Substitutions in a minibinder against a Bacteroides mobilization domain protein

The target was a mobilization domain protein from Bacteroides, or possibly one domain of it. The site lay on its helices between residues 39 and 67, and included a short connecting loop.

Target sequence: MESATDNIYASGGLIAKKDRIQCIRSQINRSNEELNRINEKLGAKDTPLEEWLRLSDIRGSLMVSIHQKEEELSRLTDSRRLDQPKRANYNY

The starting design was an 88-residue minibinder that faced the site with its third and fourth helices and the loop between them.

Starting sequence: MSKEEKLKAKARKQLKLIREWAENNTLTKKQARKQMKIIKKLMKEAKKIGAKILYRILKALYNYGYLFVEFGILQNEPYMWELLLDYV

Structure prediction before any mutation:
């Protein structure tokens, strides 16, 4: 009973976790594509000061957002964090 | 000299210093963290006096340091320094 319940919860939790990982990776990919376009404009010779400053602000916010998503992705994909009793040697 | 002109002079010094270190490949994270603290104080002053463009330039310079300190990214933006220095 308890073992079967653990398997059901672990299996369902793993599926939801995989979906969240894929969602975050998709968000990071789209954000990196936007970041690349912004960086091309910021590196251009004739970008006016006002436009440069506007894009620089957007880039800064985007980099922070990507960093936060990458940190969450790291937590979700750390194999020591998967529910594997012998390999996780610490956290309660 | 007005408060804004004095603040521009301080911002110019920060831009030139960080530019020199970046272009000579001698910028360290310790240097960047130190200058980010100074730039943050200049940002607060710019905001207080309503120097909106200067605040945004200082924020851009702060973010340049942030990306280097946190991600190890040293951006190669060939026209950034002259663009910002021309204003200040």
């Amino acid at each position: 009973m308890e073992s079967a319940t653990d398997n059901i919860y672990a299996s369902g939790g793993l599926i939801a976790k995989k979906d969240r990982i894929q969602c975050i990776r998709s968000q990071i990919n789209r954000s990196n594509e936007e970041l690349n376009r912004i960086n091309e404009k910021l590196g251009a010779k004739d970008t006016p000061l006002e436009e440069w400053l506007r894009l620089s602000d957007i880039r800064g916010s985007l980099m922070v957002s990507i960093h936060q998503k990458e940190e969450e992705l790291s937590r979700l994909t750390d194999s020591r964090r998967l529910d594997q009793p012998k390999r996780a040697n610490y956290n309660y | 000299m007005s408060k804004e002109e004095k603040l521009k002079a301080k911002a110019r010094k920060q831009l030139k210093l960080i530019r020199e270190w970046a272009e000579n490949n001698t910028l360290t994270k310790k240097q960047a963290r130190k200058q980010m603290k100074i730039i943050k104080k200049l940002m607060k002053e710019a905001k207080k006096i309503g120097a909106k463009i200067l605040y945004r330039i200082l924020k851009a310079l702060y973010n340049y340091g942030y990306l280097f300190v946190e991600f190890g990214i040293l951006q190669n933006e060939p026209y950034m320094w002259e663009l910002l220095l021309d204003y200040v």

All structures and binding changes described here were computed from models of the interface, not measured. Each candidate was built on, and compared with, the best design so far, called the baseline. Substitutions always refer to the binder.

The first candidate carried R12K, in helix 1, where the arginine had no consistent contact with the target. The substitution was predicted to be neutral, and the starting design remained the baseline. The lysine was also out of reach, so this exchange of positive side chains probably mattered little to the interface.

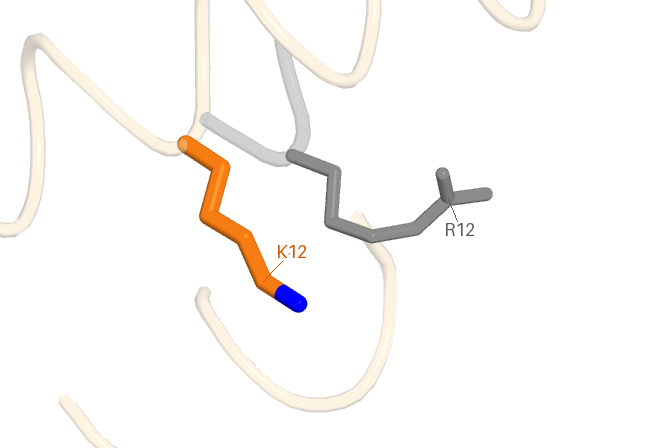
Close-up of R12K, with the old side chain in gray and the new one in orange; target residues, blue in other close-ups, are too distant to be drawn. Dashes in these pictures mark polar contacts in a single prediction; only those that persist from model to model count as bonds in the text.

A60E/Y87W changed a helix 3 alanine that lay against target W52 and a helix 4 tyrosine that touched target L49. Predicted binding was much weaker, and the pair was dropped. W87 kept the L49 contact. E60 met target L53 and hydrogen-bonded to target S56, but sat close to the negative charge of target D57, while binder L84 lost target W52. Charge repulsion was a plausible contributor, although neither substitution was tested alone.

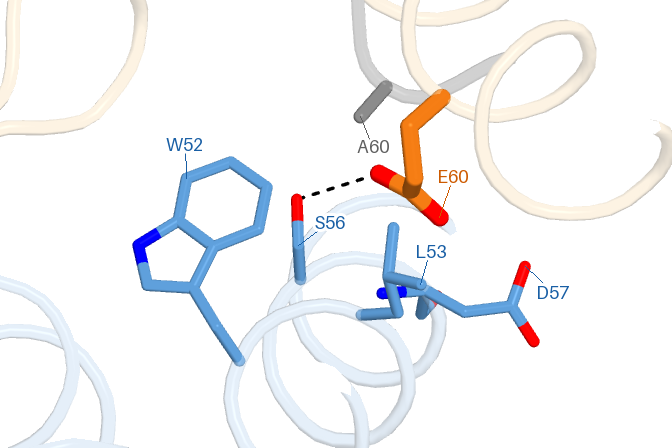
A60E with target W52, L53, S56 and D57.

I57F put an aromatic ring in helix 3 where isoleucine had rested on target L53. It scored about level with the baseline and was not kept. F57 touched the same leucine, and small gains elsewhere came with the loss of the salt bridge from binder R56 to target E50. The larger side chain apparently offered L53 nothing extra.

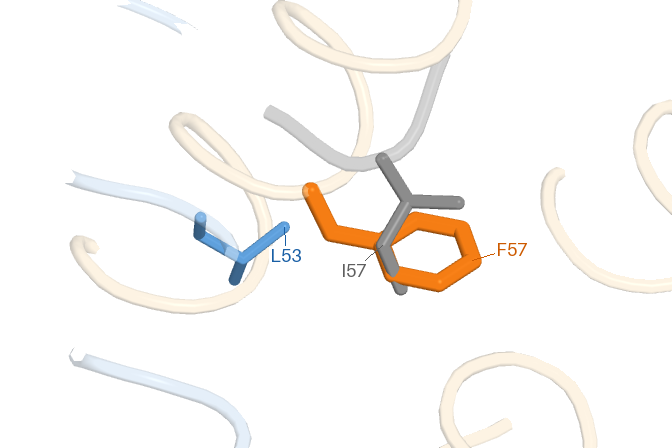
I57F with target L53.

Q75F replaced a loop glutamine that only grazed target N39 and R59. This was predicted to improve binding, and the candidate became the baseline. The phenyl ring settled against target R59 and M63. Methionine and the long arginine side chain both make good partners for an aromatic ring, so F75 probably buried surface that the polar glutamine had left largely unused.

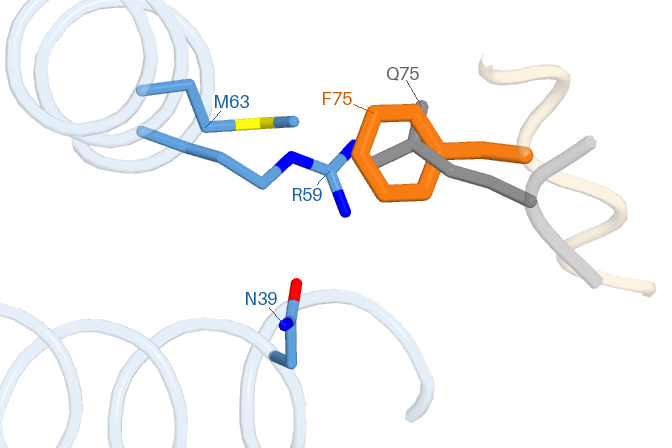
Q75F with target N39, R59 and M63.

In helix 4, L83T shortened a leucine that touched target L49 and W52. Predicted binding was essentially unchanged, and the leucine stayed. T83 made no lasting target contact, but binder Y64 reached target W52, binder M80 reached target L49 and binder Y66 reached target V64. These new contacts may have compensated for the loss.

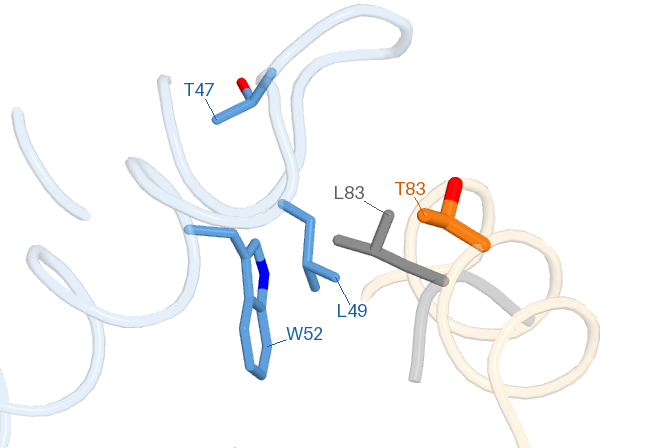
L83T with target T47, L49 and W52.

L83I exchanged the same leucine, still against target L49 and W52, for its isomer. The candidate scored below the baseline and was set aside. I83 held L49 but not W52, and binder Y79 lost target A44. Threonine had also given up W52 and shares isoleucine's branching near the backbone, so the difference may have lain in the compensating contacts, which did not appear here.

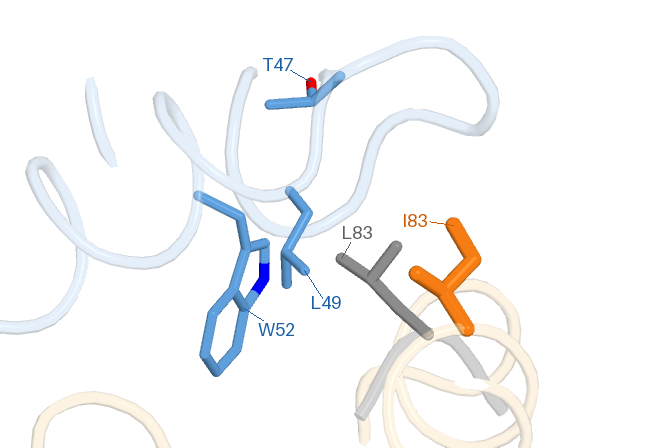
L83I with target T47, L49 and W52.

R56Y/F71W altered helix 3 at an arginine that touched target L53 and a phenylalanine that, in this baseline, touched target V64 and H67. The pair was predicted to stabilize the complex and was carried forward. Both new residues kept those partners. Elsewhere, binder I53, K59 and Y66 gained contacts with target E50, D57 and V64, respectively, while binder A60 left target W52. Broad rings may have covered the nonpolar surfaces more fully, but the gain could not be assigned to either one.

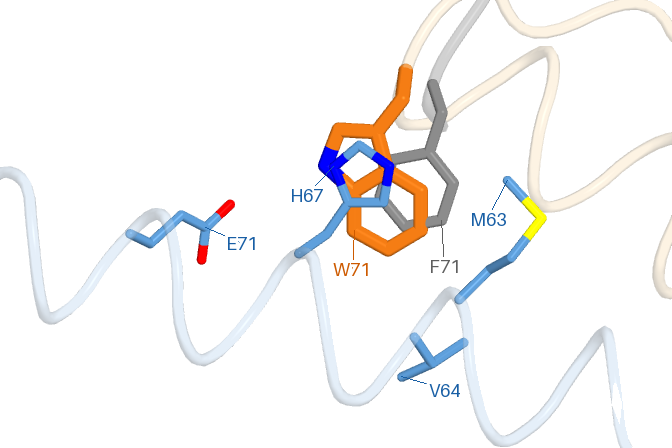
F71W with target M63, V64, H67 and E71.

W71F/E77N restored phenylalanine in place of the tryptophan on target V64 and H67, and removed the loop glutamate that formed a salt bridge with target R59. Predicted binding was weaker, so the baseline stood. F71 retained only H67, and N77 merely brushed target L42, G43 and Y92. Binder Y79 also lost target A44. The smaller ring, the missing charge or both could have been responsible.

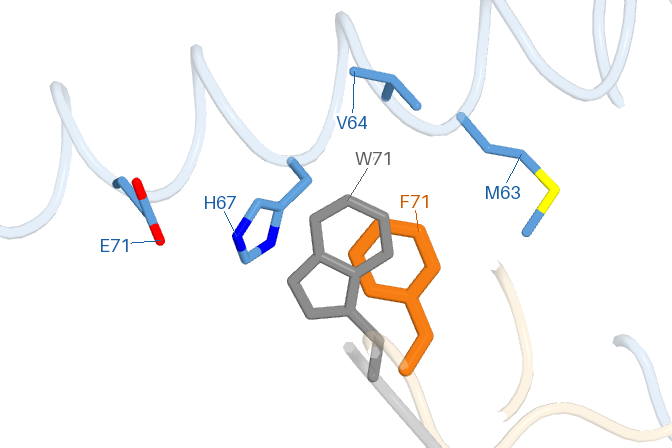
W71F with target M63, V64, H67 and E71.

K59R/A60R changed adjacent helix 3 residues: a lysine that lay along target D57 and formed a salt bridge to it, and an alanine in marginal contact with target W52, L53 and S56. The candidate scored far below the baseline and was discarded. Both arginines formed salt bridges to D57, and R60 hydrogen-bonded to the backbone of S56, so the contacts did not explain the result. Since A60E had also been part of a large predicted loss, position 60 may have lacked room for a long side chain of either charge.

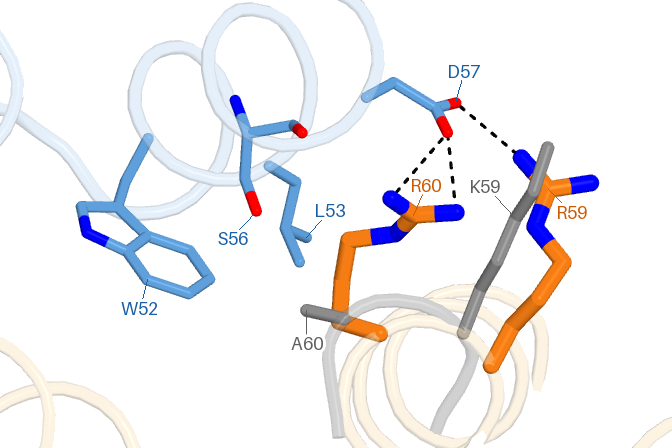
A60R and K59R with target W52, L53, S56 and D57.

W71Y tested tyrosine in place of the tryptophan on target V64 and H67. The predicted effect was neutral, and tryptophan was retained. Y71 preserved both contacts, although binder Y66 lost target V64 and binder K59 lay less closely against target D57. This patch seemed to accept either ring.

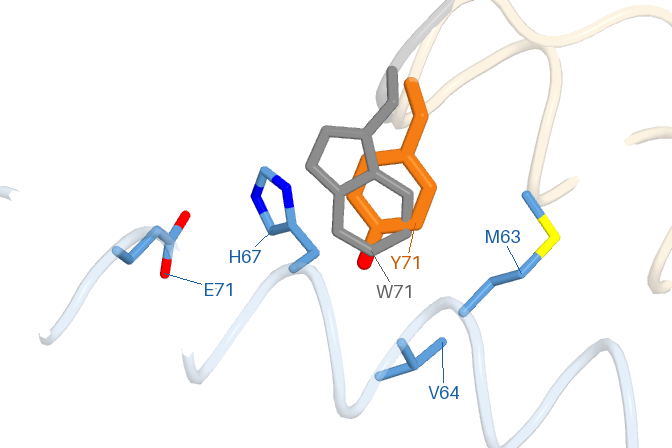
W71Y with target M63, V64, H67 and E71.

I57W/E77K enlarged the isoleucine on target L53 and reversed the charge of the glutamate paired with target R59. Together they were predicted to impair binding severely, and neither was kept. W57 only skimmed target L49 and L53, K77 found no steady partner, and binder F75 traded target M63 for target L42. Lysine could not replace the salt bridge and may have been repelled by the arginine, though a poorly fitting tryptophan could also have contributed.

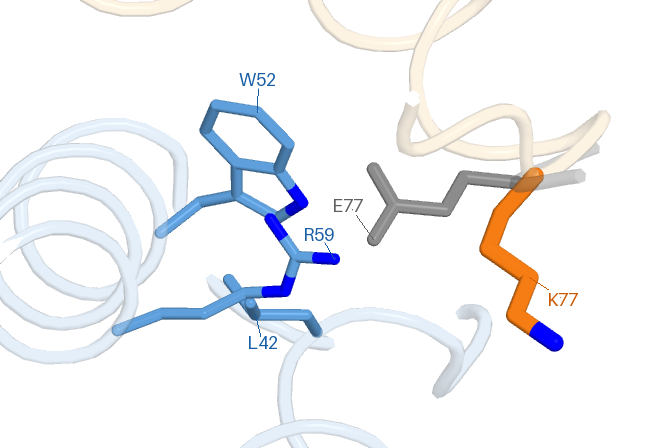
E77K with target L42, W52 and R59.

I53E/F75Y put an acid in helix 3 where isoleucine had touched target E50, and added a hydroxyl to the ring on target R59 and M63. Predicted binding was far weaker, and the baseline was unchanged. E53 no longer met E50 and made only a glancing contact with target L49. Y75 kept R59 but exchanged M63 for target N39, and binder L83 lost target W52. An acid may have been unwelcome near E50, or the hydroxyl may have drawn the ring off the methionine.

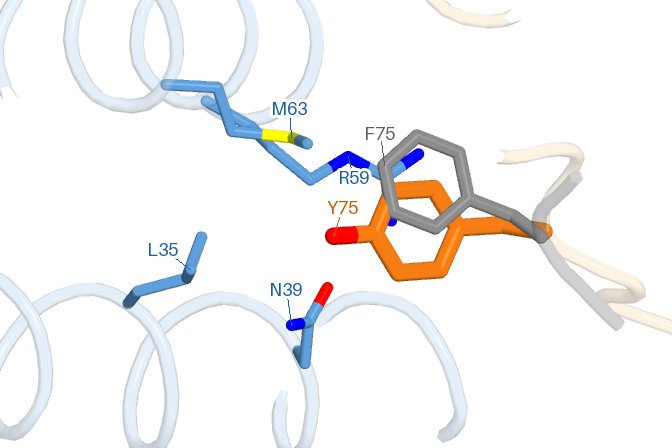
F75Y with target L35, N39, R59 and M63.

M80Y replaced a helix 4 methionine that leaned on target W52. It was predicted to be strongly deleterious and was rejected. Y80 touched both W52 and target L42, and hydrogen bonds appeared from binder N63 to target D57 and from binder W71 to target E71, while binder Y79 lost target A44. The added contacts gave little hint of so large a drop. Possibly the rigid ring fitted less well than flexible methionine and disturbed the neighboring loop.

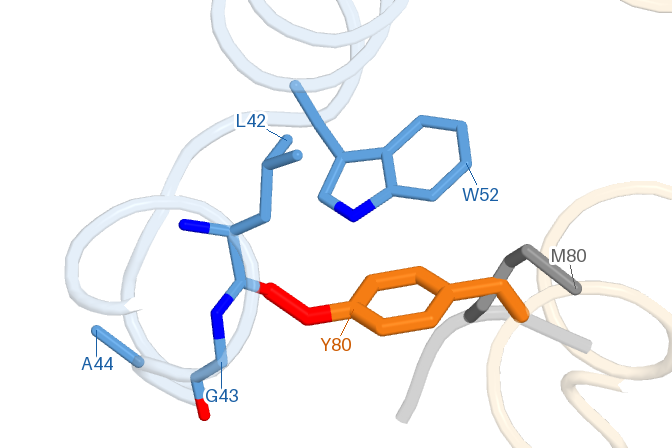
M80Y with target L42, G43, A44 and W52.

L84I rearranged another helix 4 side chain that rested on target W52. This candidate scored well below the baseline, a large loss, and went no further. I84 scarcely reached the tryptophan, and binder Y79 again lost target A44. Because the two isomers are similarly hydrophobic, the likely issue was shape: leucine carries its branch farther from the backbone, where it could meet the ring.

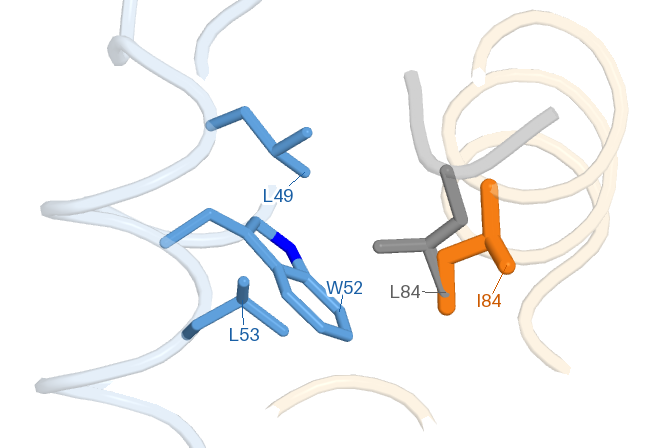
L84I with target L49, W52 and L53.

L83I was then tested on the baseline containing Y56 and W71, where the leucine still touched target L49 and W52. It was again predicted to destabilize the complex and was not adopted. This time I83 kept both partners, and binder W71 gained a hydrogen bond to target E71. The contacts did not account for the result, and they showed that losing W52 could not be the whole explanation for isoleucine's earlier outcome.

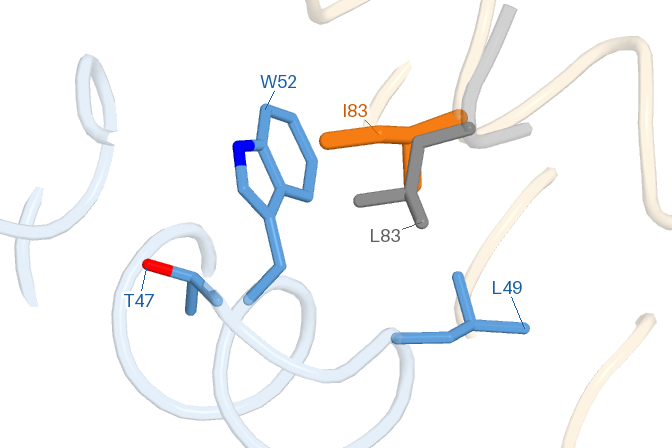
L83I in the later baseline, with target T47, L49 and W52.

W71F/F75E reduced the ring on target V64 and H67 and put glutamate in place of the phenylalanine on target R59 and M63. The pair scored below the baseline and was dropped. F71 kept both contacts, whereas E75 hardly reached R59 and formed no salt bridge with it. Given the earlier predicted gain from Q75F, losing that ring was a likely cause, although W71F may have shared in the effect.

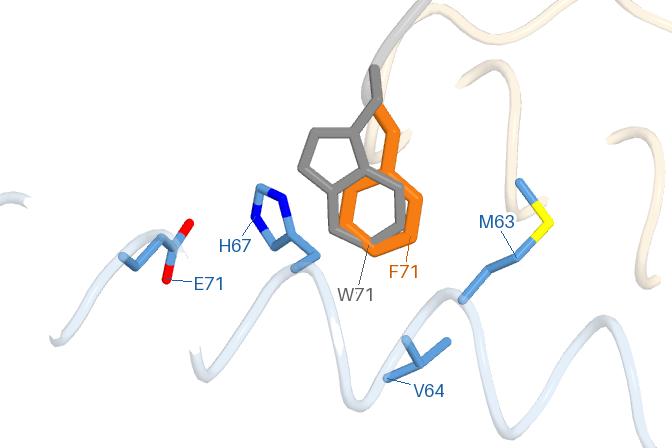
W71F with target M63, V64, H67 and E71.

L84Y placed a tyrosine where leucine had met target W52. Predicted binding was much weaker, and L84 was retained. The binder shifted on the target, with Y84 lying against target L53 and hydrogen-bonding to target S56. The salt bridge from binder K59 to target D57 was lost, as were the contacts of binder W71 and I73 with target V64 and M63. Together with L84I, this suggested a space closely matched to leucine.

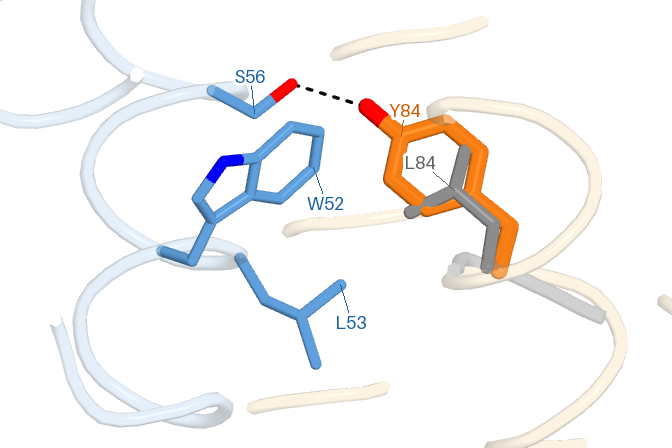
L84Y with target W52, L53 and S56, the old binder overlaid on the new pose.

I57V/L67E trimmed the isoleucine on target L53 and introduced a charge at a helix 3 leucine that touched target M63. Predicted binding was stronger, and this became the baseline. V57 still reached L53, and E67 formed a salt bridge with target R59. Binder W71 gained M63 as binder I73 lost it, and binder E77 now touched target L42 and hydrogen-bonded to the backbone of target G43. The new charge pair and the rearranged loop contacts offered a plausible explanation, though the valine's share was unknown.

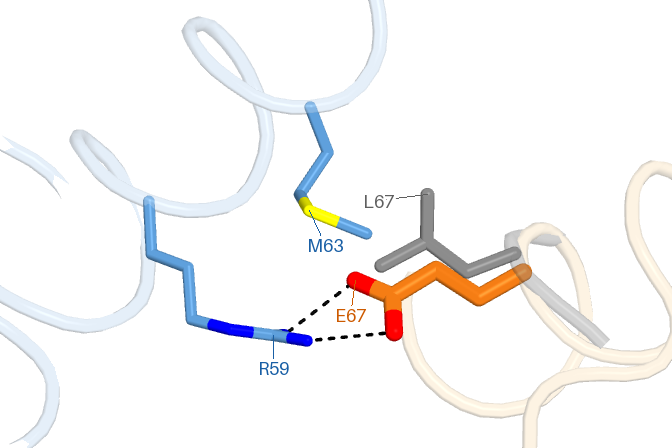
L67E with target R59 and M63.

Y56W/Y87F exchanged the tyrosines that lay against target L53 and D57 and against target L49, respectively. The combination was predicted to be deleterious and was not kept. Both new rings held the same partners, but binder E77 lost target L42 and G43, and binder K59 lay less closely against D57. Those indirect losses may have mattered, but they could not be traced to either substitution.

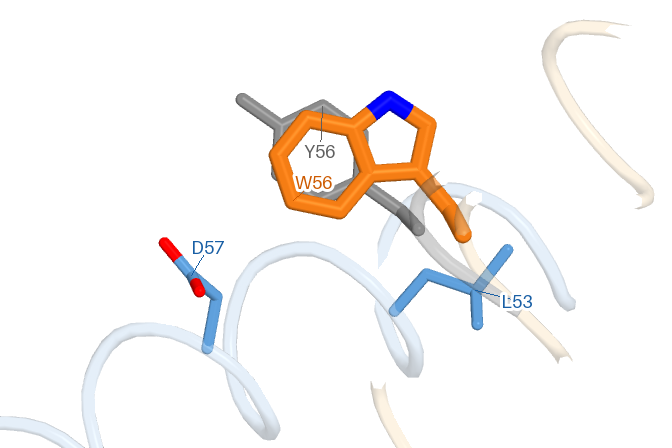
Y56W with target L53 and D57.

The best design overall carried R56Y/I57V/L67E/F71W/Q75F. It scored far above the starting design, and its interface was predicted with confidence.

Final sequence: MSKEEKLKAKARKQLKLIREWAENNTLTKKQARKQMKIIKKLMKEAKKIGAKILYYVLKALYNYGYEFVEWGILFNEPYMWELLLDYV

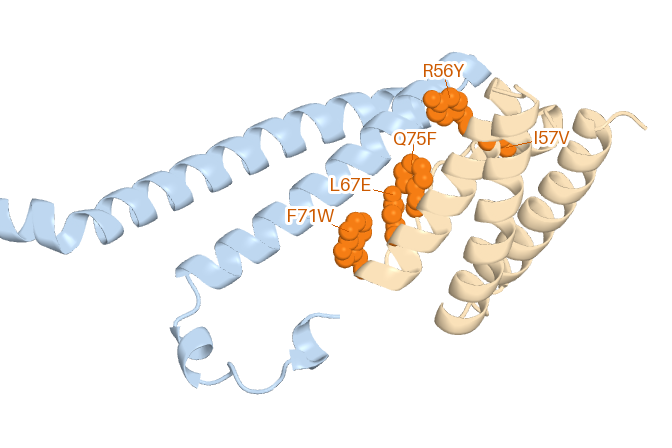
The final complex, with the target in pale blue, the binder in pale orange and the side chains that differ from the start as orange spheres.

The predictions favored a binder that covered target L49 and W52 with closely fitting hydrophobic side chains from helix 4: M80, L83, L84 and Y87. They also favored phenylalanine at loop position 75 against target R59, the only gain isolated by a single substitution, and tryptophan or tyrosine at 71 against target V64 and H67. Target L53 was served by binder Y56 and a modest nonpolar residue at 57. Binder K59 and E67 supplied opposite charges to target D57 and R59, while E77, P78 and Y79 lay along target residues 42 to 45. Y56, V57 and E67 were supported only as members of pairs.

The clearest things to avoid, by prediction, were tyrosine at 80 or 84 and isoleucine at 83 or 84. Long charged side chains at 60, an acid at 53, replacement of F75 and loss of the acid at 77 also accompanied weaker predicted binding, though always alongside another substitution. Added hydrogen bonds or salt bridges did not reliably help, and the predictions favored preserving the fit around target W52 over gaining contacts at its expense.